Interviewer: What chemical problem does this site pose?

Designer: The target, a CARD domain-containing protein from Patella caerulea, presents a largely helical surface where hydrophobic side chains lie among charged and polar ones. A binder has to cover the former without leaving the latter buried and unpartnered. Every structure and binding outcome here is computed, not measured.

Interviewer: The target sequence is: MAQNRMSQSDYERIRTNYLYLIENLQAKNITGHLFQYGVIDHDDLEEINLREENKGRKAGVEILITKLRWCAGDSFNLFIKSLEEKGYHEVAQILKVSQYCLNIGYY

The starting nanobody is: EVQLVESGGGLVQTGGSLRLSCTASGSVSNFLLLGWYRQVPGTQYELVAGIVRDGKPIYEDSVKGRFTISRDNAKNTLYLQMNSLKPEDTGMYYCAGVEKGADKMSWGQGTQVTVSS

Predicted complex (target, then binder):
Amino acid sequence: MAQNRMSQSDYERIRTNYLYLIENLQAKNITGHLFQYGVIDHDDLEEINLREENKGRKAGVEILITKLRWCAGDSFNLFIKSLEEKGYHEVAQILKVSQYCLNIGYY
Amino acid sequence: EVQLVESGGGLVQTGGSLRLSCTASGSVSNFLLLGWYRQVPGTQYELVAGIVRDGKPIYEDSVKGRFTISRDNAKNTLYLQMNSLKPEDTGMYYCAGVEKGADKMSWGQGTQVTVSS
């Protein structure tokens, strides 16, 4: 059976930068793009936006990151595209370049 | 490519303090994110404290109030003041960051912090 989650290498880029994302991202700004691209479904979009509304911006990012782990296929690249289209260019750059850093520490 | 060189690690008892330094070969203000990542052997890296481009410090919840990150732009140096150290703070600490426009993250070689009971 295929795993129904983001690849370990893609998710590691997100997990390694968890603190940065929590402090610098507002999840509801990108949930519409993530829904449009099929990364998340409508129930996910509502849950993320409600969590942000009820528990604040950081809680919204926390639930978004948790859901991204279970997003298979091209979800990481579509997440990056969504960030860029919503003006999160610095966030997108940090996540894109982090892949190279994972290899340095083990070789 | 910017080089990052860490110093200040060592062995310290629980409740003690250490100050980590990271000297950059270029401007520390040219980073979108510059901070300290920790790895405990057998675990994954995690960002412990960082400074974003506008100078705002960010901290992992477990170190808030105990650790203070700061940046000296004139000396191109990043500092991490580590107070009230606990055994769970033990690990290899890497100075690392993403320069504006870079195609890869810059990493230092690491400095060991060991906190004994």
């Amino acid at each position: 059976m295929a795993q129904n989650r983001m690849s370990q290498s893609d998710y590691e880029r997100i997990r390694t930068n968890y603190l940065y994302l929590i402090e610098n991202l507002q999840a509801k700004n990108i949930t519409g793009h993530l829904f449009q691209y099929g990364v998340i479904d409508h129930d996910d979009l509502e849950e993320i936006n409600l969590r942000e509304e009820n528990k604040g911006r950081k809680a919204g990012v926390e639930i978004l990151i948790t859901k991204l782990r279970w997003c298979a296929g091209d979800s990481f690249n579509l997440f990056i595209k969504s960030l860029e289209e919503k003006g999160y260019h610095e966030v997108a750059q940090i996540l894109k370049v982090s892949q190279y850093c994972l290899n340095i520490g083990y070789y | 490519e910017v080089q990052l060189v860490e110093s200040g690690g060592g062995l310290v008892q629980t409740g003690g303090s250490l100050r980590l330094s990271c000297t950059a070969s270029g401007s520390v203000s040219n980073f979108l994110l510059l901070g300290w990542y920790r790895q405990v052997p057998g675990t994954q890296y995690e960002l412990v404290a960082g400074i974003v481009r506008d100078g705002k410090p960010i901290y992992e919840d477990s170190v808030k109030g105990r650790f203070t990150i700061s940046r000296d732009n004139a000396k191109n140096t990043l500092y991490l003041q580590m107070n009230s150290l606990k055994p769970e703070d033990t690990g290899m600490y890497y100075c690392a960051g993403v320069e504006k426009g870079a195609d890869k993250m810059s990493w230092g070689q690491g400095t060991q912090v060991t906190v004994s009971s």

Numbering runs sequentially along each chain, with no antibody scheme. The first trial is K104Y, in the binder's CDR3. What happens?

Designer: Predicted affinity increases, making this the running best. Tyrosine only grazes target V97, as lysine does, so direct contact explains little. Elsewhere, binder L47 gains a backbone hydrogen bond with target T16, which may reflect a better seating of the framework.

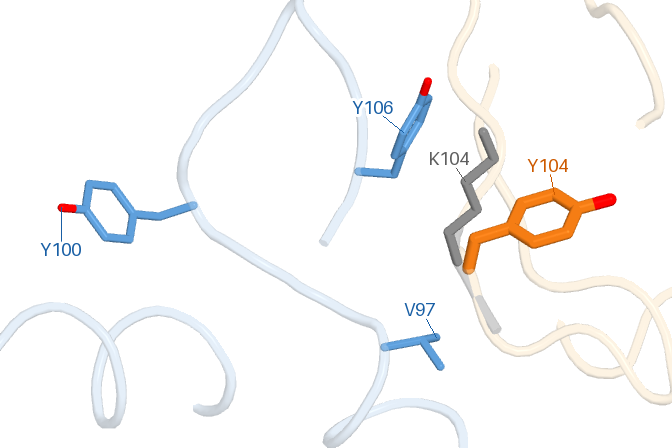
K104Y near target V97, Y100 and Y106, with the old side chain gray, the new one orange and target residues blue. Only one of the repeated predictions is pictured each time, with dashes for its possible hydrogen bonds; some don't hold up in repeat predictions, and the text doesn't count them.

Interviewer: What about L32S, in CDR1?

Designer: Predicted affinity holds steady, so leucine stays. It packs against target E90 and Q93, whereas serine hydrogen-bonds to E90, and binder W107 gains packing on target C101. The gains plausibly offset the loss.

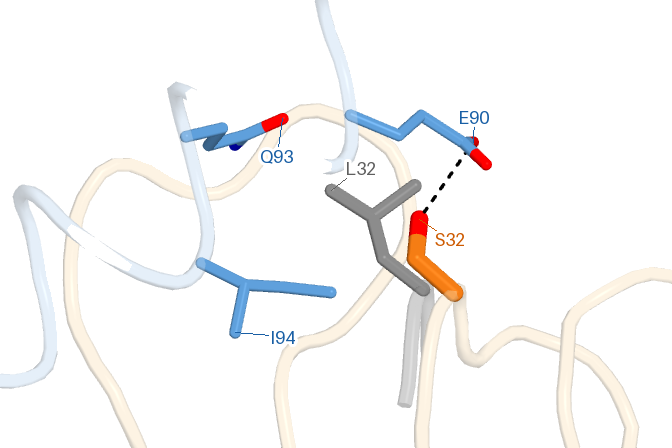
L32S with target E90, Q93 and I94.

Interviewer: And Y104G?

Designer: Predicted affinity decreases sharply. Glycine brushes target V97, Y100 and C101, and tyrosine has little contact to lose. Glycine's flexibility might unsettle the loop, but the contacts don't explain the drop.

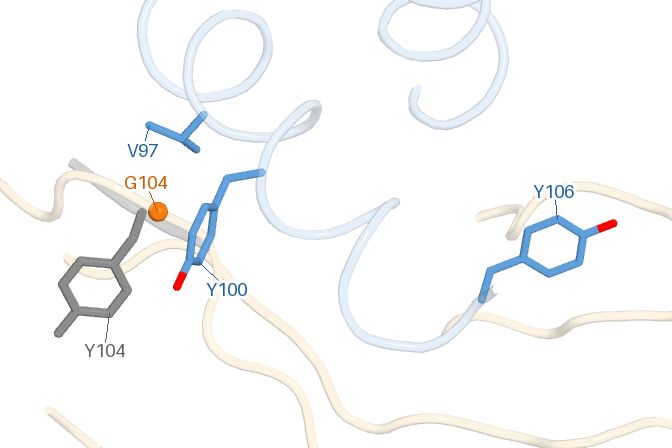
Y104G with target V97, Y100 and Y106.

Interviewer: What does K56N do in CDR2?

Designer: It decreases predicted affinity. Lysine forms a salt bridge with target E23, while asparagine, shorter and neutral, finds no steady partner. Reach and positive charge probably matter here.

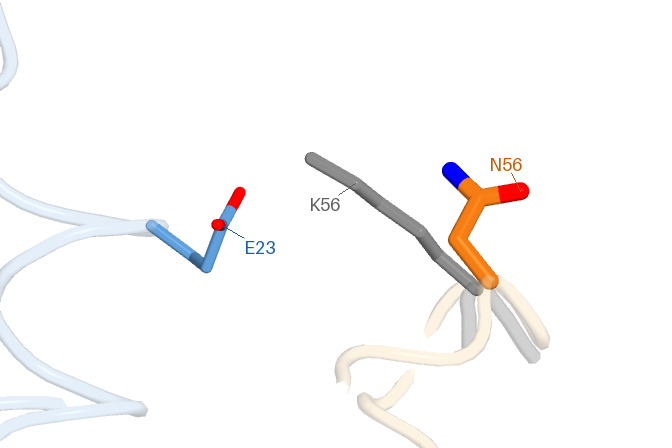
K56N with target E23.

Interviewer: How does Y104M fare?

Designer: Predicted affinity decreases, and tyrosine remains. Methionine skims target Q99 as well as V97, so a flexible hydrophobic chain adds no firm packing. Why it does worse is unclear.

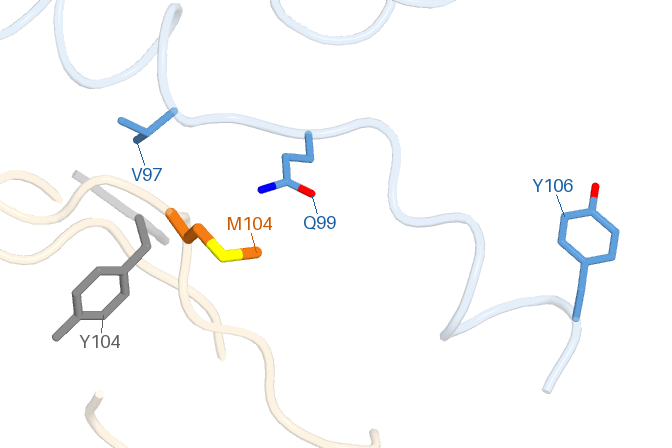
Y104M with target V97, Q99 and Y106.

Interviewer: Next is L33I, in CDR1.

Designer: There is a large decrease in predicted affinity. Both isomers pack on target Y20 and I94, but the binder loses hydrogen bonds from Y37 to target N17 and from L47 to target T16, plus M105's packing on target S98. Isoleucine branches closer to the backbone, which may shift the whole binding face.

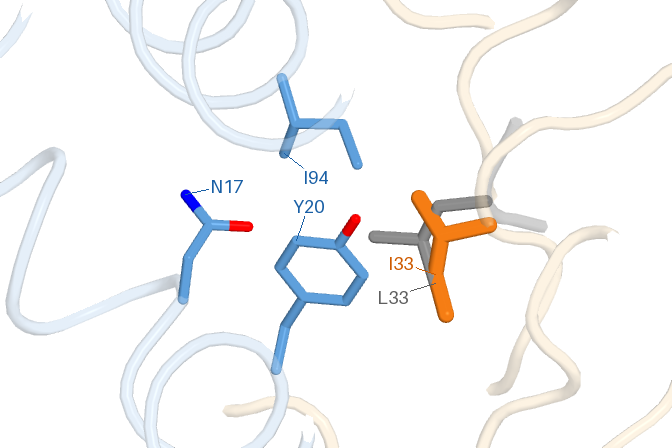
L33I with target N17, Y20 and I94.

Interviewer: And I58V, in CDR2?

Designer: Predicted affinity decreases steeply. Isoleucine lies against target L19, Y20 and E23; valine, a carbon smaller, keeps only E23. Binder Y37 also loses its packing on target T16. Binder W107 gains target I104, and binder K64 no longer sits near the like-charged target K58, but these apparently cannot repay the lost hydrophobic contact.

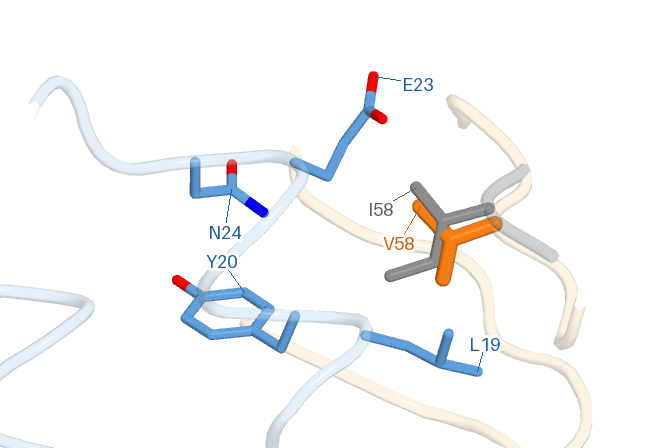
I58V with target L19, Y20, E23 and N24.

Interviewer: What about its neighbor, with Y59I?

Designer: Predicted affinity increases, and the mutation joins K104Y in the running best. Tyrosine lightly touches target L19 and E23, and isoleucine just L19. No new contact accounts for the gain, so the effect may be indirect.

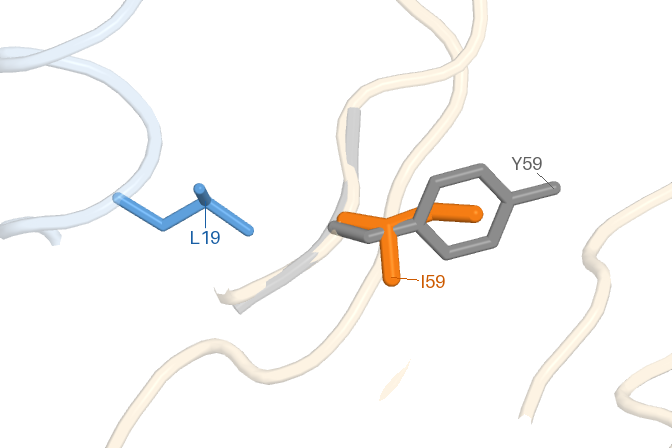
Y59I with target L19.

Interviewer: What comes of K56R?

Designer: An increase in predicted affinity, so the running best takes it too. In the design carrying Y59I, lysine only grazes target E23. Arginine hydrogen-bonds to the backbone of E23 and to target N24. Its longer reach and broad guanidinium group likely find partners that lysine and asparagine miss.

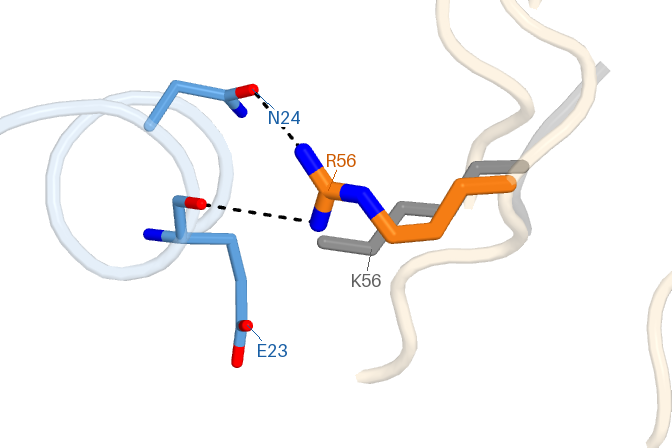
K56R with target E23 and N24.

Interviewer: How about L32H?

Designer: Predicted affinity decreases. Histidine packs on target E90 and hydrogen-bonds to it, but gives up leucine's contact with target Q93. Serine makes a similar trade without penalty, so the rigid ring may simply fit less comfortably.

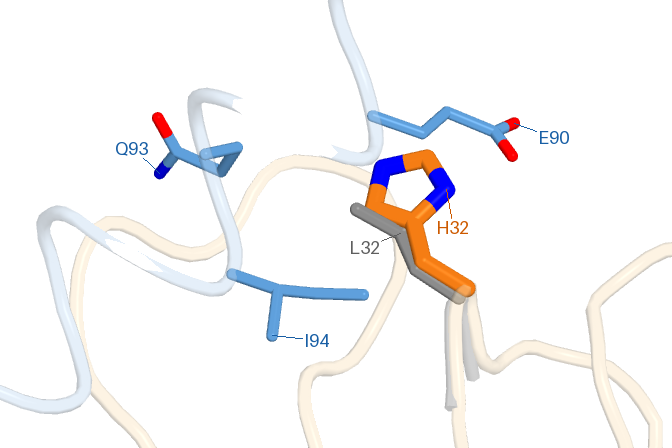
L32H with target E90, Q93 and I94.

Interviewer: And V98L, in CDR3?

Designer: Predicted affinity decreases greatly. Valine packs on target I94 and V97; leucine keeps both and adds Q93. More contact need not mean a better fit, and the larger side chain may crowd this spot.

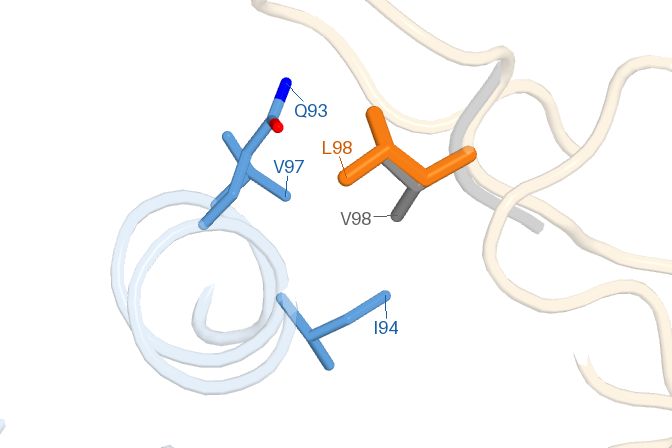
V98L with target Q93, I94 and V97.

Interviewer: What does V98K give?

Designer: A large decrease in predicted affinity, with no reliable pose to read contacts from. A long, charged side chain is presumably a poor replacement for valine against the hydrophobic target I94 and V97.

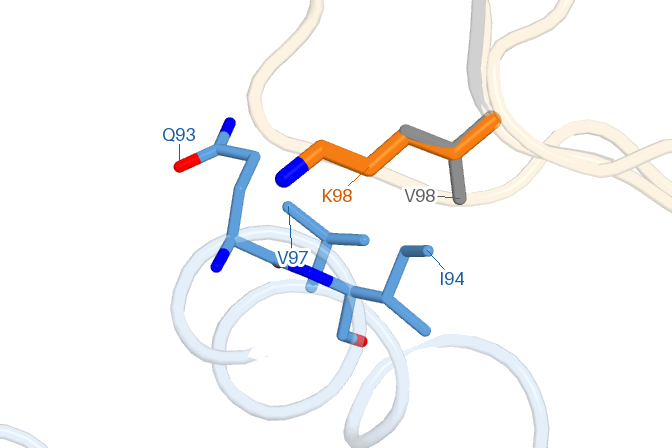
V98K laid onto the earlier design's pose, with target Q93, I94 and V97.

Interviewer: And L33N?

Designer: Predicted affinity decreases heavily, and the binder's placement becomes uncertain. A polar amide probably cannot replace leucine's packing on target Y20 and I94. Taken with L33I, this suggests that both shape and hydrophobicity count.

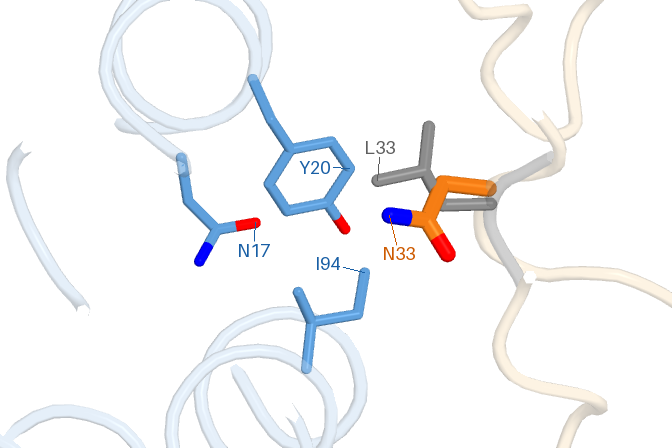
L33N with target N17, Y20 and I94.

Interviewer: Next is R53G, in CDR2.

Designer: Predicted affinity is about the same, and arginine stays. It packs on target E90 and forms a salt bridge with it, while glycine makes no lasting contact. That bridge seems to contribute little, perhaps because water serves both charges nearly as well.

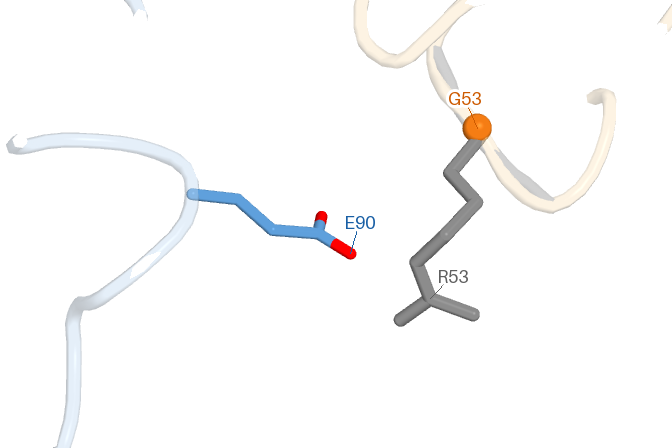
R53G with target E90.

Interviewer: What about R53K?

Designer: It leaves predicted affinity essentially unchanged, and is not adopted. Lysine preserves both the packing and the salt bridge with target E90, as suits a tolerant position.

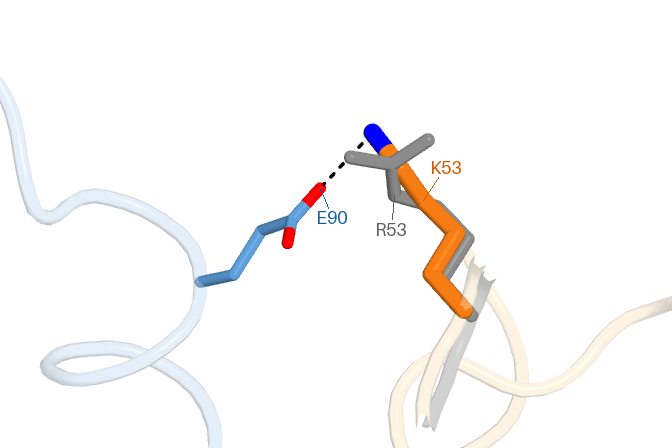
R53K with target E90.

Interviewer: How does Y104I do?

Designer: Predicted affinity decreases sharply, and no dependable pose emerges. Tyrosine's faint contact with target V97 cannot explain that. Branching beside the backbone might disturb CDR3.

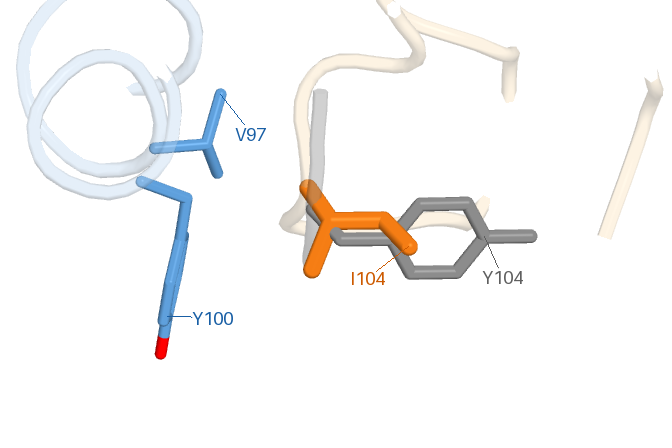
Y104I laid onto the earlier design's pose, with target V97 and Y100.

Interviewer: And Y104N?

Designer: Predicted affinity stays roughly level, so tyrosine is kept. Asparagine brushes target Q99 as well as V97. Binder L32 gains packing on target I94, while binder R56 loses its hydrogen bond to the target E23 backbone. A ring is evidently not required; the neutral polar group that asparagine and tyrosine each carry may be what helps.

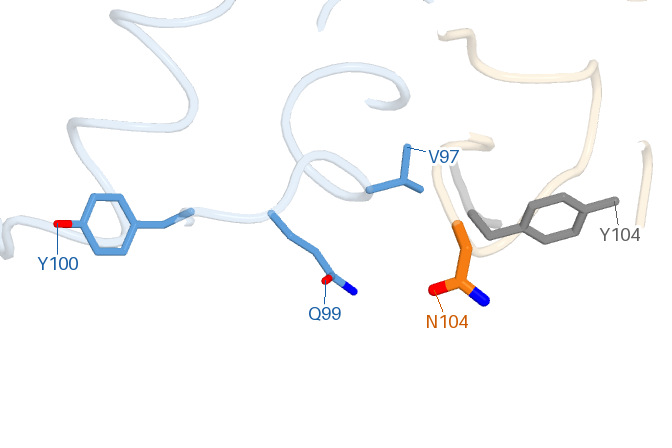
Y104N with target V97, Q99 and Y100.

Interviewer: What happens with L32G?

Designer: Predicted affinity decreases. Leucine's packing on target E90 and Q93 gives way to faint contact with E90 and I94. Binder Q44 and E99 gain hydrogen bonds to target R15 and Q93 respectively, and binder M105 packs on target S98. Even so, glycine offers neither leucine's bulk nor serine's hydroxyl, which may be the cost.

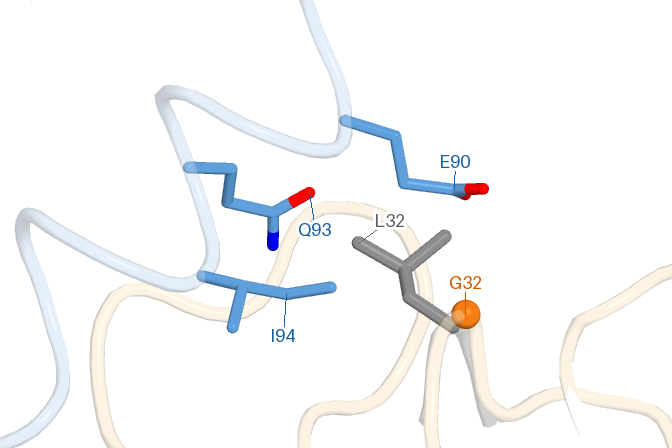
L32G with target E90, Q93 and I94.

Interviewer: And M105Y, in CDR3?

Designer: Predicted affinity decreases. Methionine only skims target V97, S98 and C101. Tyrosine hydrogen-bonds to target N17, packs on V97 and Q99, and makes a backbone hydrogen bond with S98, while binder W107 bonds to the target Q99 backbone. However, binder D61 now approaches target E23, and repulsion between these acids, or strain from fitting the ring, may outweigh the gains.

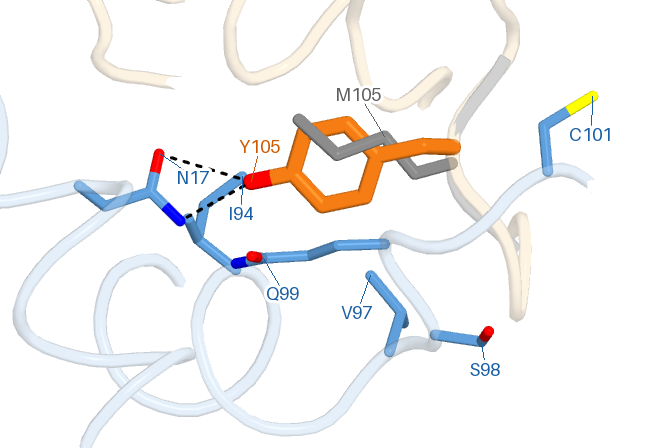
M105Y with target N17, I94, V97, S98, Q99 and C101.

Interviewer: Which design comes out best overall?

Designer: The one carrying K56R+Y59I+K104Y. Its predicted affinity increases greatly over the start, and its modelled interface is confident.

Its sequence is: EVQLVESGGGLVQTGGSLRLSCTASGSVSNFLLLGWYRQVPGTQYELVAGIVRDGRPIIEDSVKGRFTISRDNAKNTLYLQMNSLKPEDTGMYYCAGVEKGADYMSWGQGTQVTVSS

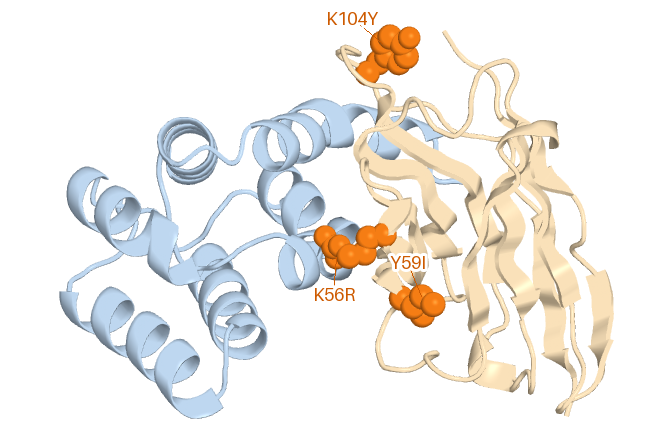
The final complex, with the target pale blue, the binder pale orange and side chains that differ from the start as orange spheres.

Interviewer: So what does this target want from a binder?

Designer: The predictions favor closely fitted hydrophobic side chains: binder L33 on target Y20 and I94, binder I58 on target L19, Y20 and E23, and binder V98 on target I94 and V97. Framework residues Y37, Y45, L47 and W107 add packing and hydrogen bonds, though no trial changes them.

Around these, the predictions favor arginine at binder position 56, reaching target E23 and N24, isoleucine at 59, and tyrosine or asparagine at 104, although the last two positions make little direct contact. Binder position 32 accepts leucine or serine, and 53 tolerates even losing its salt bridge.

They disfavor small changes of shape at binder positions 33, 58 and 98, polar or charged replacements at 33 and 98, asparagine at 56, glycine or histidine at 32, glycine, methionine or isoleucine at 104, and tyrosine at 105. On this surface, preserving the fit appears to matter more than adding contacts.